# Substitutions in a nanobody designed against a BLUF domain protein

The target was a BLUF domain-containing protein from Lacimicrobium.

Target sequence: MTQQRLYQLIYISDATGPVTQTILDDIAIQAKIYNAGVQITGRLLATDKHFIQVLEGGKGEVEALMGKISEDKRHHNLRILSRGPVVGREFSQWSMGVKGYLDEQEQQDMIQILNMYGANHSYSEEQVEALYFLIQKA

Starting nanobody (the binder), numbered sequentially rather than by an antibody scheme: QVQLVESGGGLVQAGGSLRLSCAASRSTTPIYIMGWYRQAPGKQRELVADITSGGKTTYADSVKGRFTIARDNAKNTAYLQMNSLKPEDTAVYYCNAVLSGIDREELWGQGTQVTVSS

Structure prediction before any mutation:
Amino acid sequence: MTQQRLYQLIYISDATGPVTQTILDDIAIQAKIYNAGVQITGRLLATDKHFIQVLEGGKGEVEALMGKISEDKRHHNLRILSRGPVVGREFSQWSMGVKGYLDEQEQQDMIQILNMYGANHSYSEEQVEALYFLIQKA
Amino acid sequence: QVQLVESGGGLVQAGGSLRLSCAASRSTTPIYIMGWYRQAPGKQRELVADITSGGKTTYADSVKGRFTIARDNAKNTAYLQMNSLKPEDTAVYYCNAVLSGIDREELWGQGTQVTVSS
């Protein structure tokens, strides 16, 4: 049996308009259908201003999905924060776990943190590692 | 540029053991993953085992319980202990390394032949 190493990619993007729960619900439905078909798993976090996503799967499949994502008109200014081989699938429970941080009172600290990341133009390895931790725990 | 130097291959009878080593040259970029792939004639290259700098391991199902991977981070060296070898384990074994970083670079050794006779 052939066994391939997983590939992981993390990106941030800017929303074209205010992100709503309806937009997130649409994304979740579309992602579950597509990602299950190509064995991609991951997590998507969003504020009203930014999308932040981790994808894991086969390299060819992840790169093909990124082509589709980069053409999605709901966001722009996509910045890849990390990509490459990883050991072990971290988000195996979800074809895509979607979580919105859309101005709930209890979410204000996380909204501020995620929007701070989204406002940056470049990221240190320490910042990427910290963001990945947040994505894992969300 | 990081270089990978493999050693330890050879001819062994079925049921025997071999220990492969892969030493990476010194690098300013840390090495995230070290491991081995193998390729038998006419087959695709397949992952055998790998290990992260933090000690997380993955094994192919066909080698679980027989092969053990270990790593000495100070020496940038990985070891593959291959026990209870079978003729089906005959292949060229390639050391593989993945550098840390945002765009993680993958490196390959030249390969070492392992031949298991019946």

All structures and outcomes below are computational predictions, and none was checked by experiment.

## CDR3, CDR1 and the target strand

The first substitution was G101->S, in CDR3, where glycine only grazed target E125. The variant kept about the same predicted affinity and was not retained. Serine formed a backbone hydrogen bond with target S82, while binder I102 lost one with target R83, so gains and losses may have cancelled.

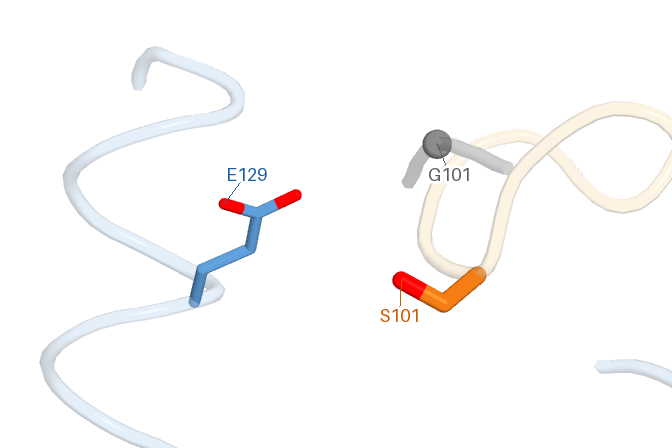
G101->S is shown with target E129, with the old side chain in gray, the new one in orange and the target in blue. Each close-up shows one of several predicted models, with close polar atoms joined by dashes; a bond that most other predictions lack is treated as absent in the text.

I33->N replaced a CDR1 side chain that rested against target R5, P85, V86 and V87. In the starting design it seemed inconsequential for predicted binding, and it was set aside. Asparagine only brushed V87, and the pose shifted. Binder D50 lost its salt bridge to target R5, but binder Y37 and R104 gained hydrogen bonds to target R5 and S82, which may have compensated.

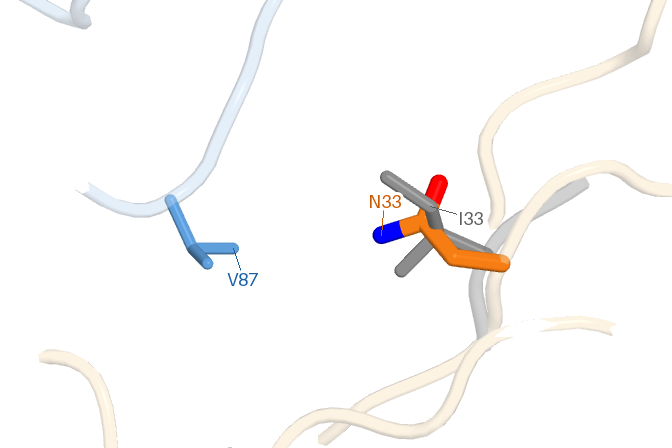
I33->N is shown with target V87.

R104->F altered a CDR3 arginine that lay along target R83 and G84 and hydrogen-bonded to the backbone of R83, G84 and P85. In the model, it left the binder far better at binding, and this became the best design so far. Phenylalanine gave up those bonds and lay against G84 and P85, while binder Y32 gained a hydrogen bond to the P85 backbone. Glycine and proline offer a shallow surface that probably suits a flat ring better than a flexible, charged chain.

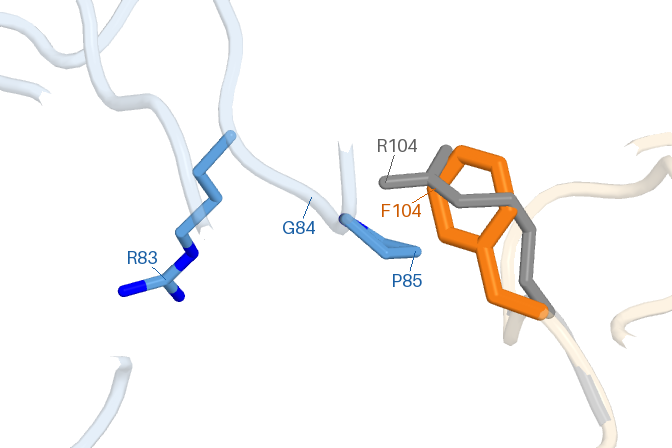
R104->F is shown with target R83, G84 and P85.

## CDR2, CDR1 and the surface around target R5 and V87

K56->R exchanged one basic residue for another in CDR2. The lysine lay against target V87 and G88, hydrogen-bonded to the V87 backbone and formed a salt bridge with E90. The variant lost predicted affinity and was dropped. Arginine preserved these interactions and added a hydrogen bond to the backbone of target R89, so the contacts did not explain the loss.

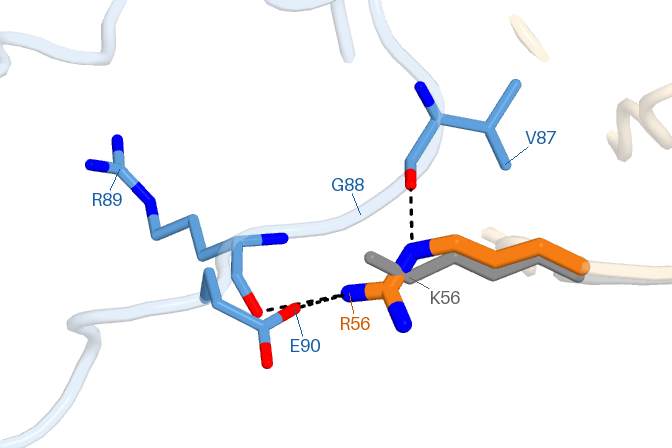
K56->R is shown with target V87, G88, R89 and E90.

I33->Y and E106->D were introduced together. The isoleucine touched target R5, P85 and V87, and the CDR3 glutamate formed a salt bridge with R5. The pair seemed highly unfavorable to predicted binding and was rejected. The model could not place the binder reliably. Tyrosine may have crowded the site, or the shorter aspartate may have fallen short of R5, but the effects could not be separated.

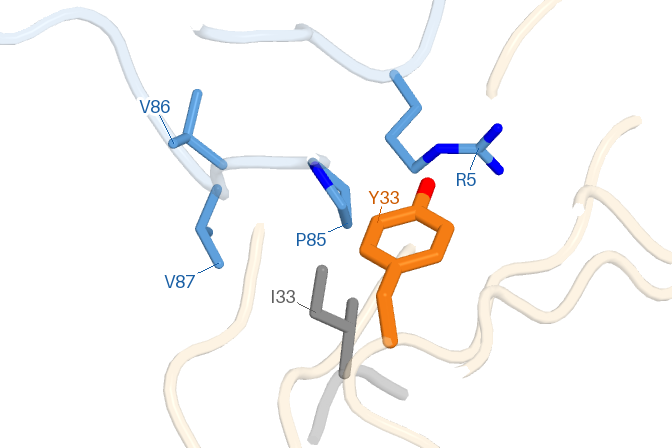
I33->Y, from the variant also carrying E106->D, is shown with target R5, P85, V86 and V87.

T58->K replaced a CDR2 threonine that hydrogen-bonded to the backbone of target G88. It left the modelled binder much worse at binding and was not kept. No dependable arrangement of the complex emerged. A long, positive side chain may have been hard to accommodate so close to the target backbone.

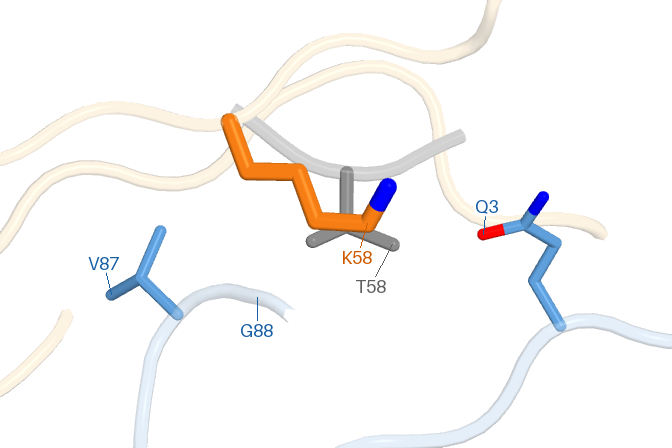
T58->K is shown with target Q3, V87 and G88.

Y32->H changed the CDR1 ring that leaned on target P85 and hydrogen-bonded to its backbone. Predicted affinity fell sharply, and tyrosine stayed. The binding mode became uncertain. Histidine is shorter and perhaps could not supply both the ring contact and the hydrogen bond.

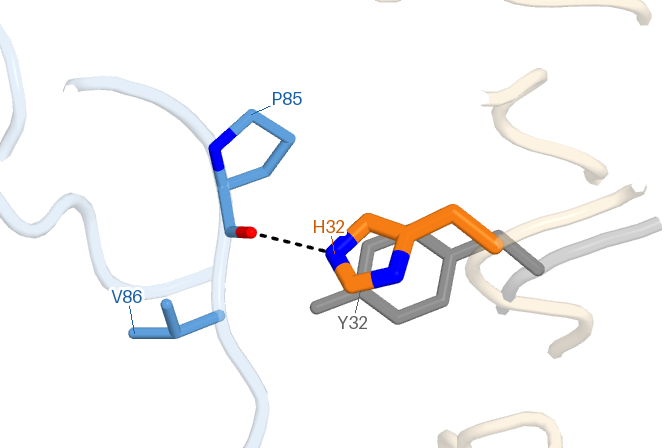
Y32->H is shown with target P85 and V86.

D50->N neutralized a CDR2 aspartate that formed a salt bridge with target R5 and touched V87. It seemed strongly unfavorable to computed binding and was discarded. The model found no trustworthy placement. Because asparagine has nearly the same shape, the missing negative charge was the likeliest cause.

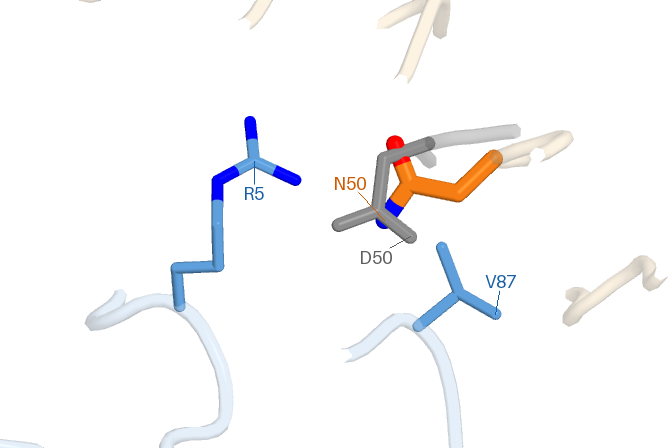
D50->N is shown with target R5 and V87.

K56->T shortened the binder lysine that spanned target V87, G88 and E90. In the model, the binder became far worse at binding, so lysine was retained. The complex could not be predicted with confidence. Threonine presumably lacked the reach and charge needed to engage E90.

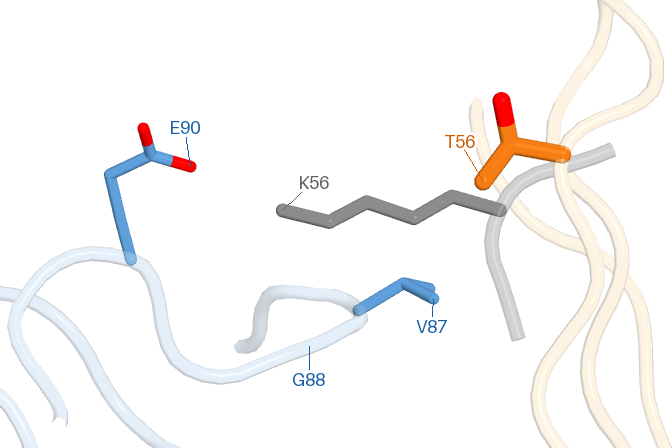
K56->T is shown with target V87, G88 and E90.

K56->F put an aromatic ring in place of the same lysine, with its hydrogen bond to target V87 and salt bridge to E90. The variant lost a great deal of predicted affinity and was dropped. Its position on the target was again unresolved. A phenyl ring can make neither polar interaction. Since arginine had also lost ground, though less, the site appeared to favor both the charge and the slender shape of lysine.

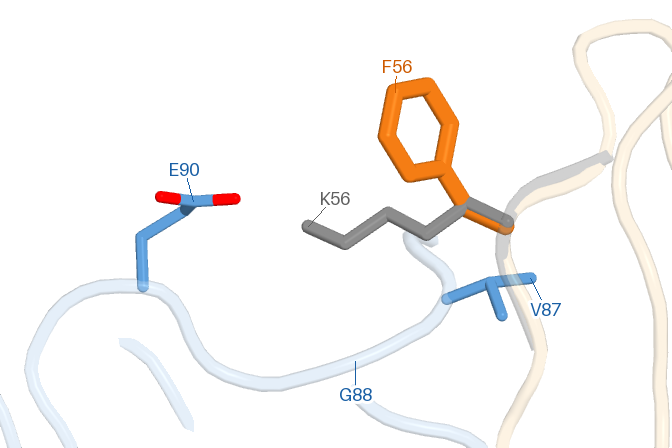
K56->F is shown on the earlier design's pose with target V87, G88 and E90.

## Contacts at target R5 and from G84 to G88

T52->N and N96->D were made together. The CDR2 threonine touched target V87, and the CDR3 asparagine hydrogen-bonded to target R5. The pair seemed favorable to predicted binding and gave the new best design so far. N52 still touched V87, and D96 formed a salt bridge with R5, while binder E106 lost its own. Aspartate at 96 may have been a better-placed partner for the arginine, although neither substitution was tested alone.

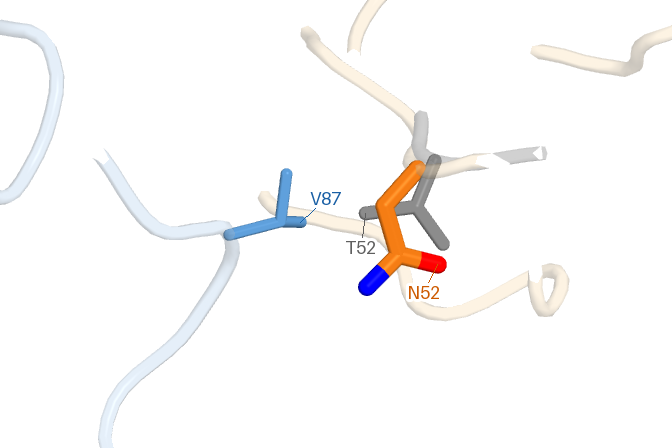
T52->N, from the variant also carrying N96->D, is shown with target V87.

F104->R restored the original CDR3 residue in place of the ring lying on target G84 and P85. The modelled binder became worse at binding, and phenylalanine was kept. Arginine regained its hydrogen bonds to the target strand and added one to S82, but binder Y32 lost its bond to P85. Those extra polar contacts may not have repaid the cost of stripping water from a charged side chain.

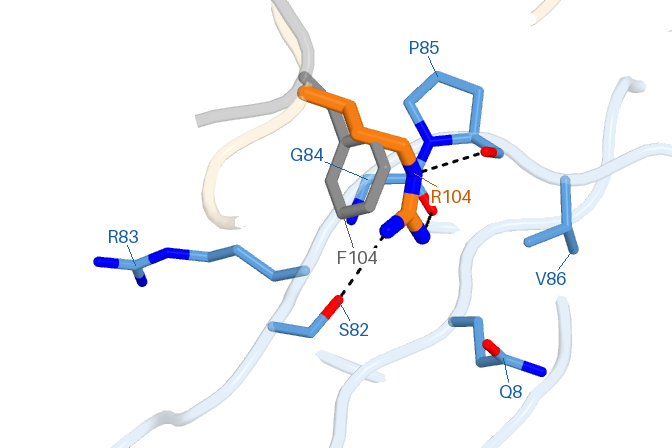
F104->R is shown with target Q8 and the stretch from S82 to V86.

T58->D placed an acid where the binder threonine hydrogen-bonded to the backbone of target G88. The variant gained predicted affinity and became the best design so far. Aspartate rested against G88 without that bond or any new salt bridge, so the contacts did not account for the gain. Alongside the lysine result, this suggested a preference for a short, negative side chain.

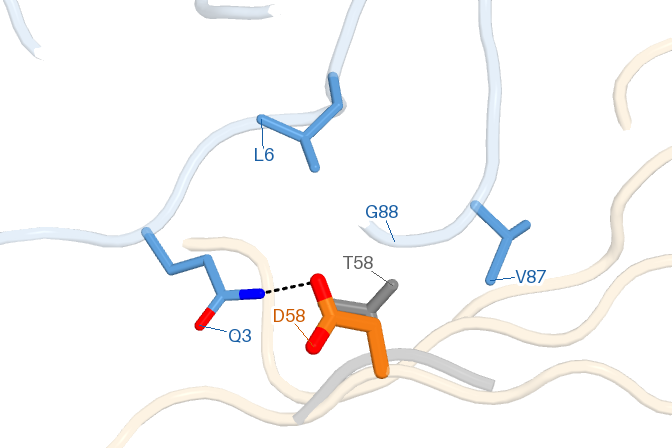
T58->D is shown with target Q3, L6, V87 and G88.

## Binder position 33 and CDR3 near target R5

I33->V was combined with D96->L. The isoleucine contacted target R5 and P85 through V87, and the aspartate was paired with R5. The combination seemed very unfavorable to predicted binding and was rejected. No reliable complex was obtained. Leucine could not offset the charge of R5 and valine offered less nonpolar surface, so either or both may have been responsible.

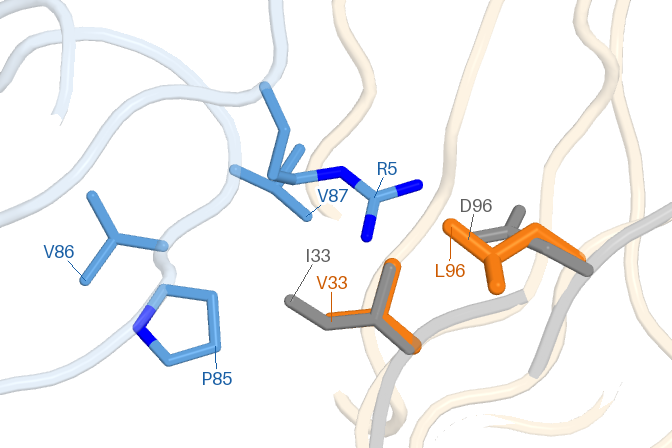
I33->V and D96->L are shown on the earlier design's pose with target R5, P85, V86 and V87.

I33->V was next paired with V98->T, at a CDR3 valine that lay at the fringe of target R5 and P85. In the model, the pair left the binder much worse at binding, and it was not adopted. T98 hydrogen-bonded to R5 and touched P85, but V33 no longer reached P85 or V86. Binder Y32 also lost its hydrogen bond to P85, and binder K56 its contact with target G88. A looser fit was plausible, though neither substitution could be singled out.

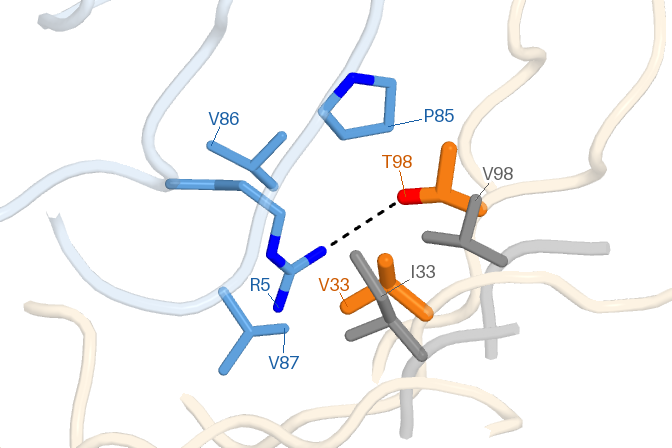
I33->V and V98->T are shown with target R5, P85, V86 and V87.

I33->M placed an unbranched chain at the binder position touching target R5, P85, V86 and V87. The variant lost much of its predicted affinity and was discarded. Methionine reached the same residues, and the only contact lost was between binder K56 and target G88, which hardly explained so large a drop. The compact shape of isoleucine may have mattered in this pose, since asparagine had been tolerated only in the starting design and with a shift.

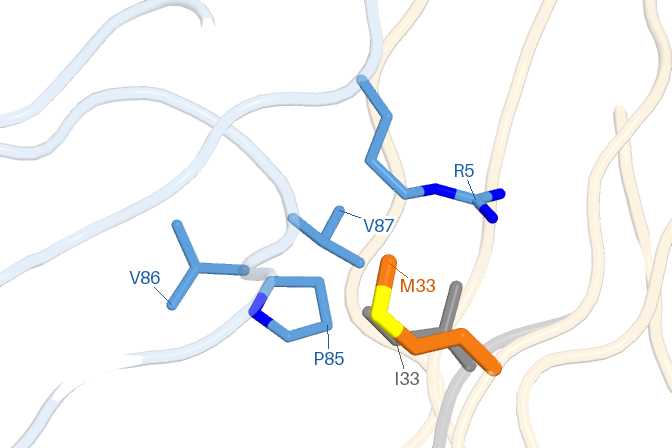
I33->M is shown with target R5, P85, V86 and V87.

## What the predictions favor

The best design overall carried T52->N, T58->D, N96->D and R104->F. It had a confidently modelled interface and was predicted to bind far better than the starting nanobody.

Final sequence: QVQLVESGGGLVQAGGSLRLSCAASRSTTPIYIMGWYRQAPGKQRELVADINSGGKTDYADSVKGRFTIARDNAKNTAYLQMNSLKPEDTAVYYCDAVLSGIDFEELWGQGTQVTVSS

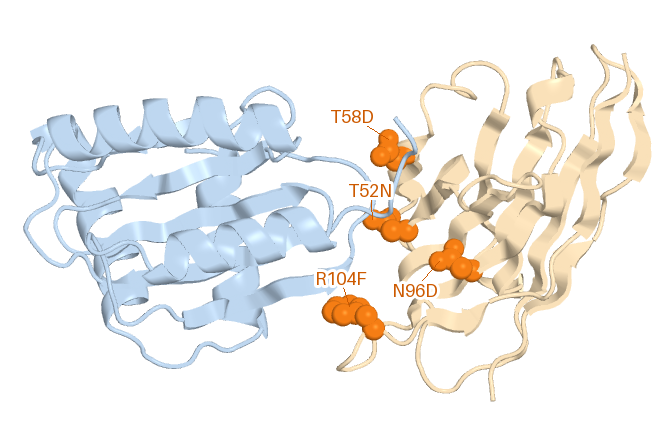
The final complex is shown with the target in pale blue, the binder in pale orange and the substituted side chains as orange spheres.

The predictions favor acidic partners for target R5, supplied by binder D50 and D96, although the benefit of D96 was seen only together with N52. Along target G84 to V87, they favor an aromatic ring at binder position 104, isoleucine at 33 and a tyrosine at 32 that can hydrogen-bond to the P85 backbone. Target V87, G88 and E90 are best served by lysine at 56, with a short acid at 58 beside G88. Framework L47 and A60 meet the target near Q3, but were never varied.

The predictions argue against neutralizing D50, shortening Y32 to histidine, placing lysine at 58, or replacing K56 or I33, even with similar residues. Added hydrogen bonds are a poor guide on this surface, since arginine at 56 or 104 made more of them yet lowered predicted affinity.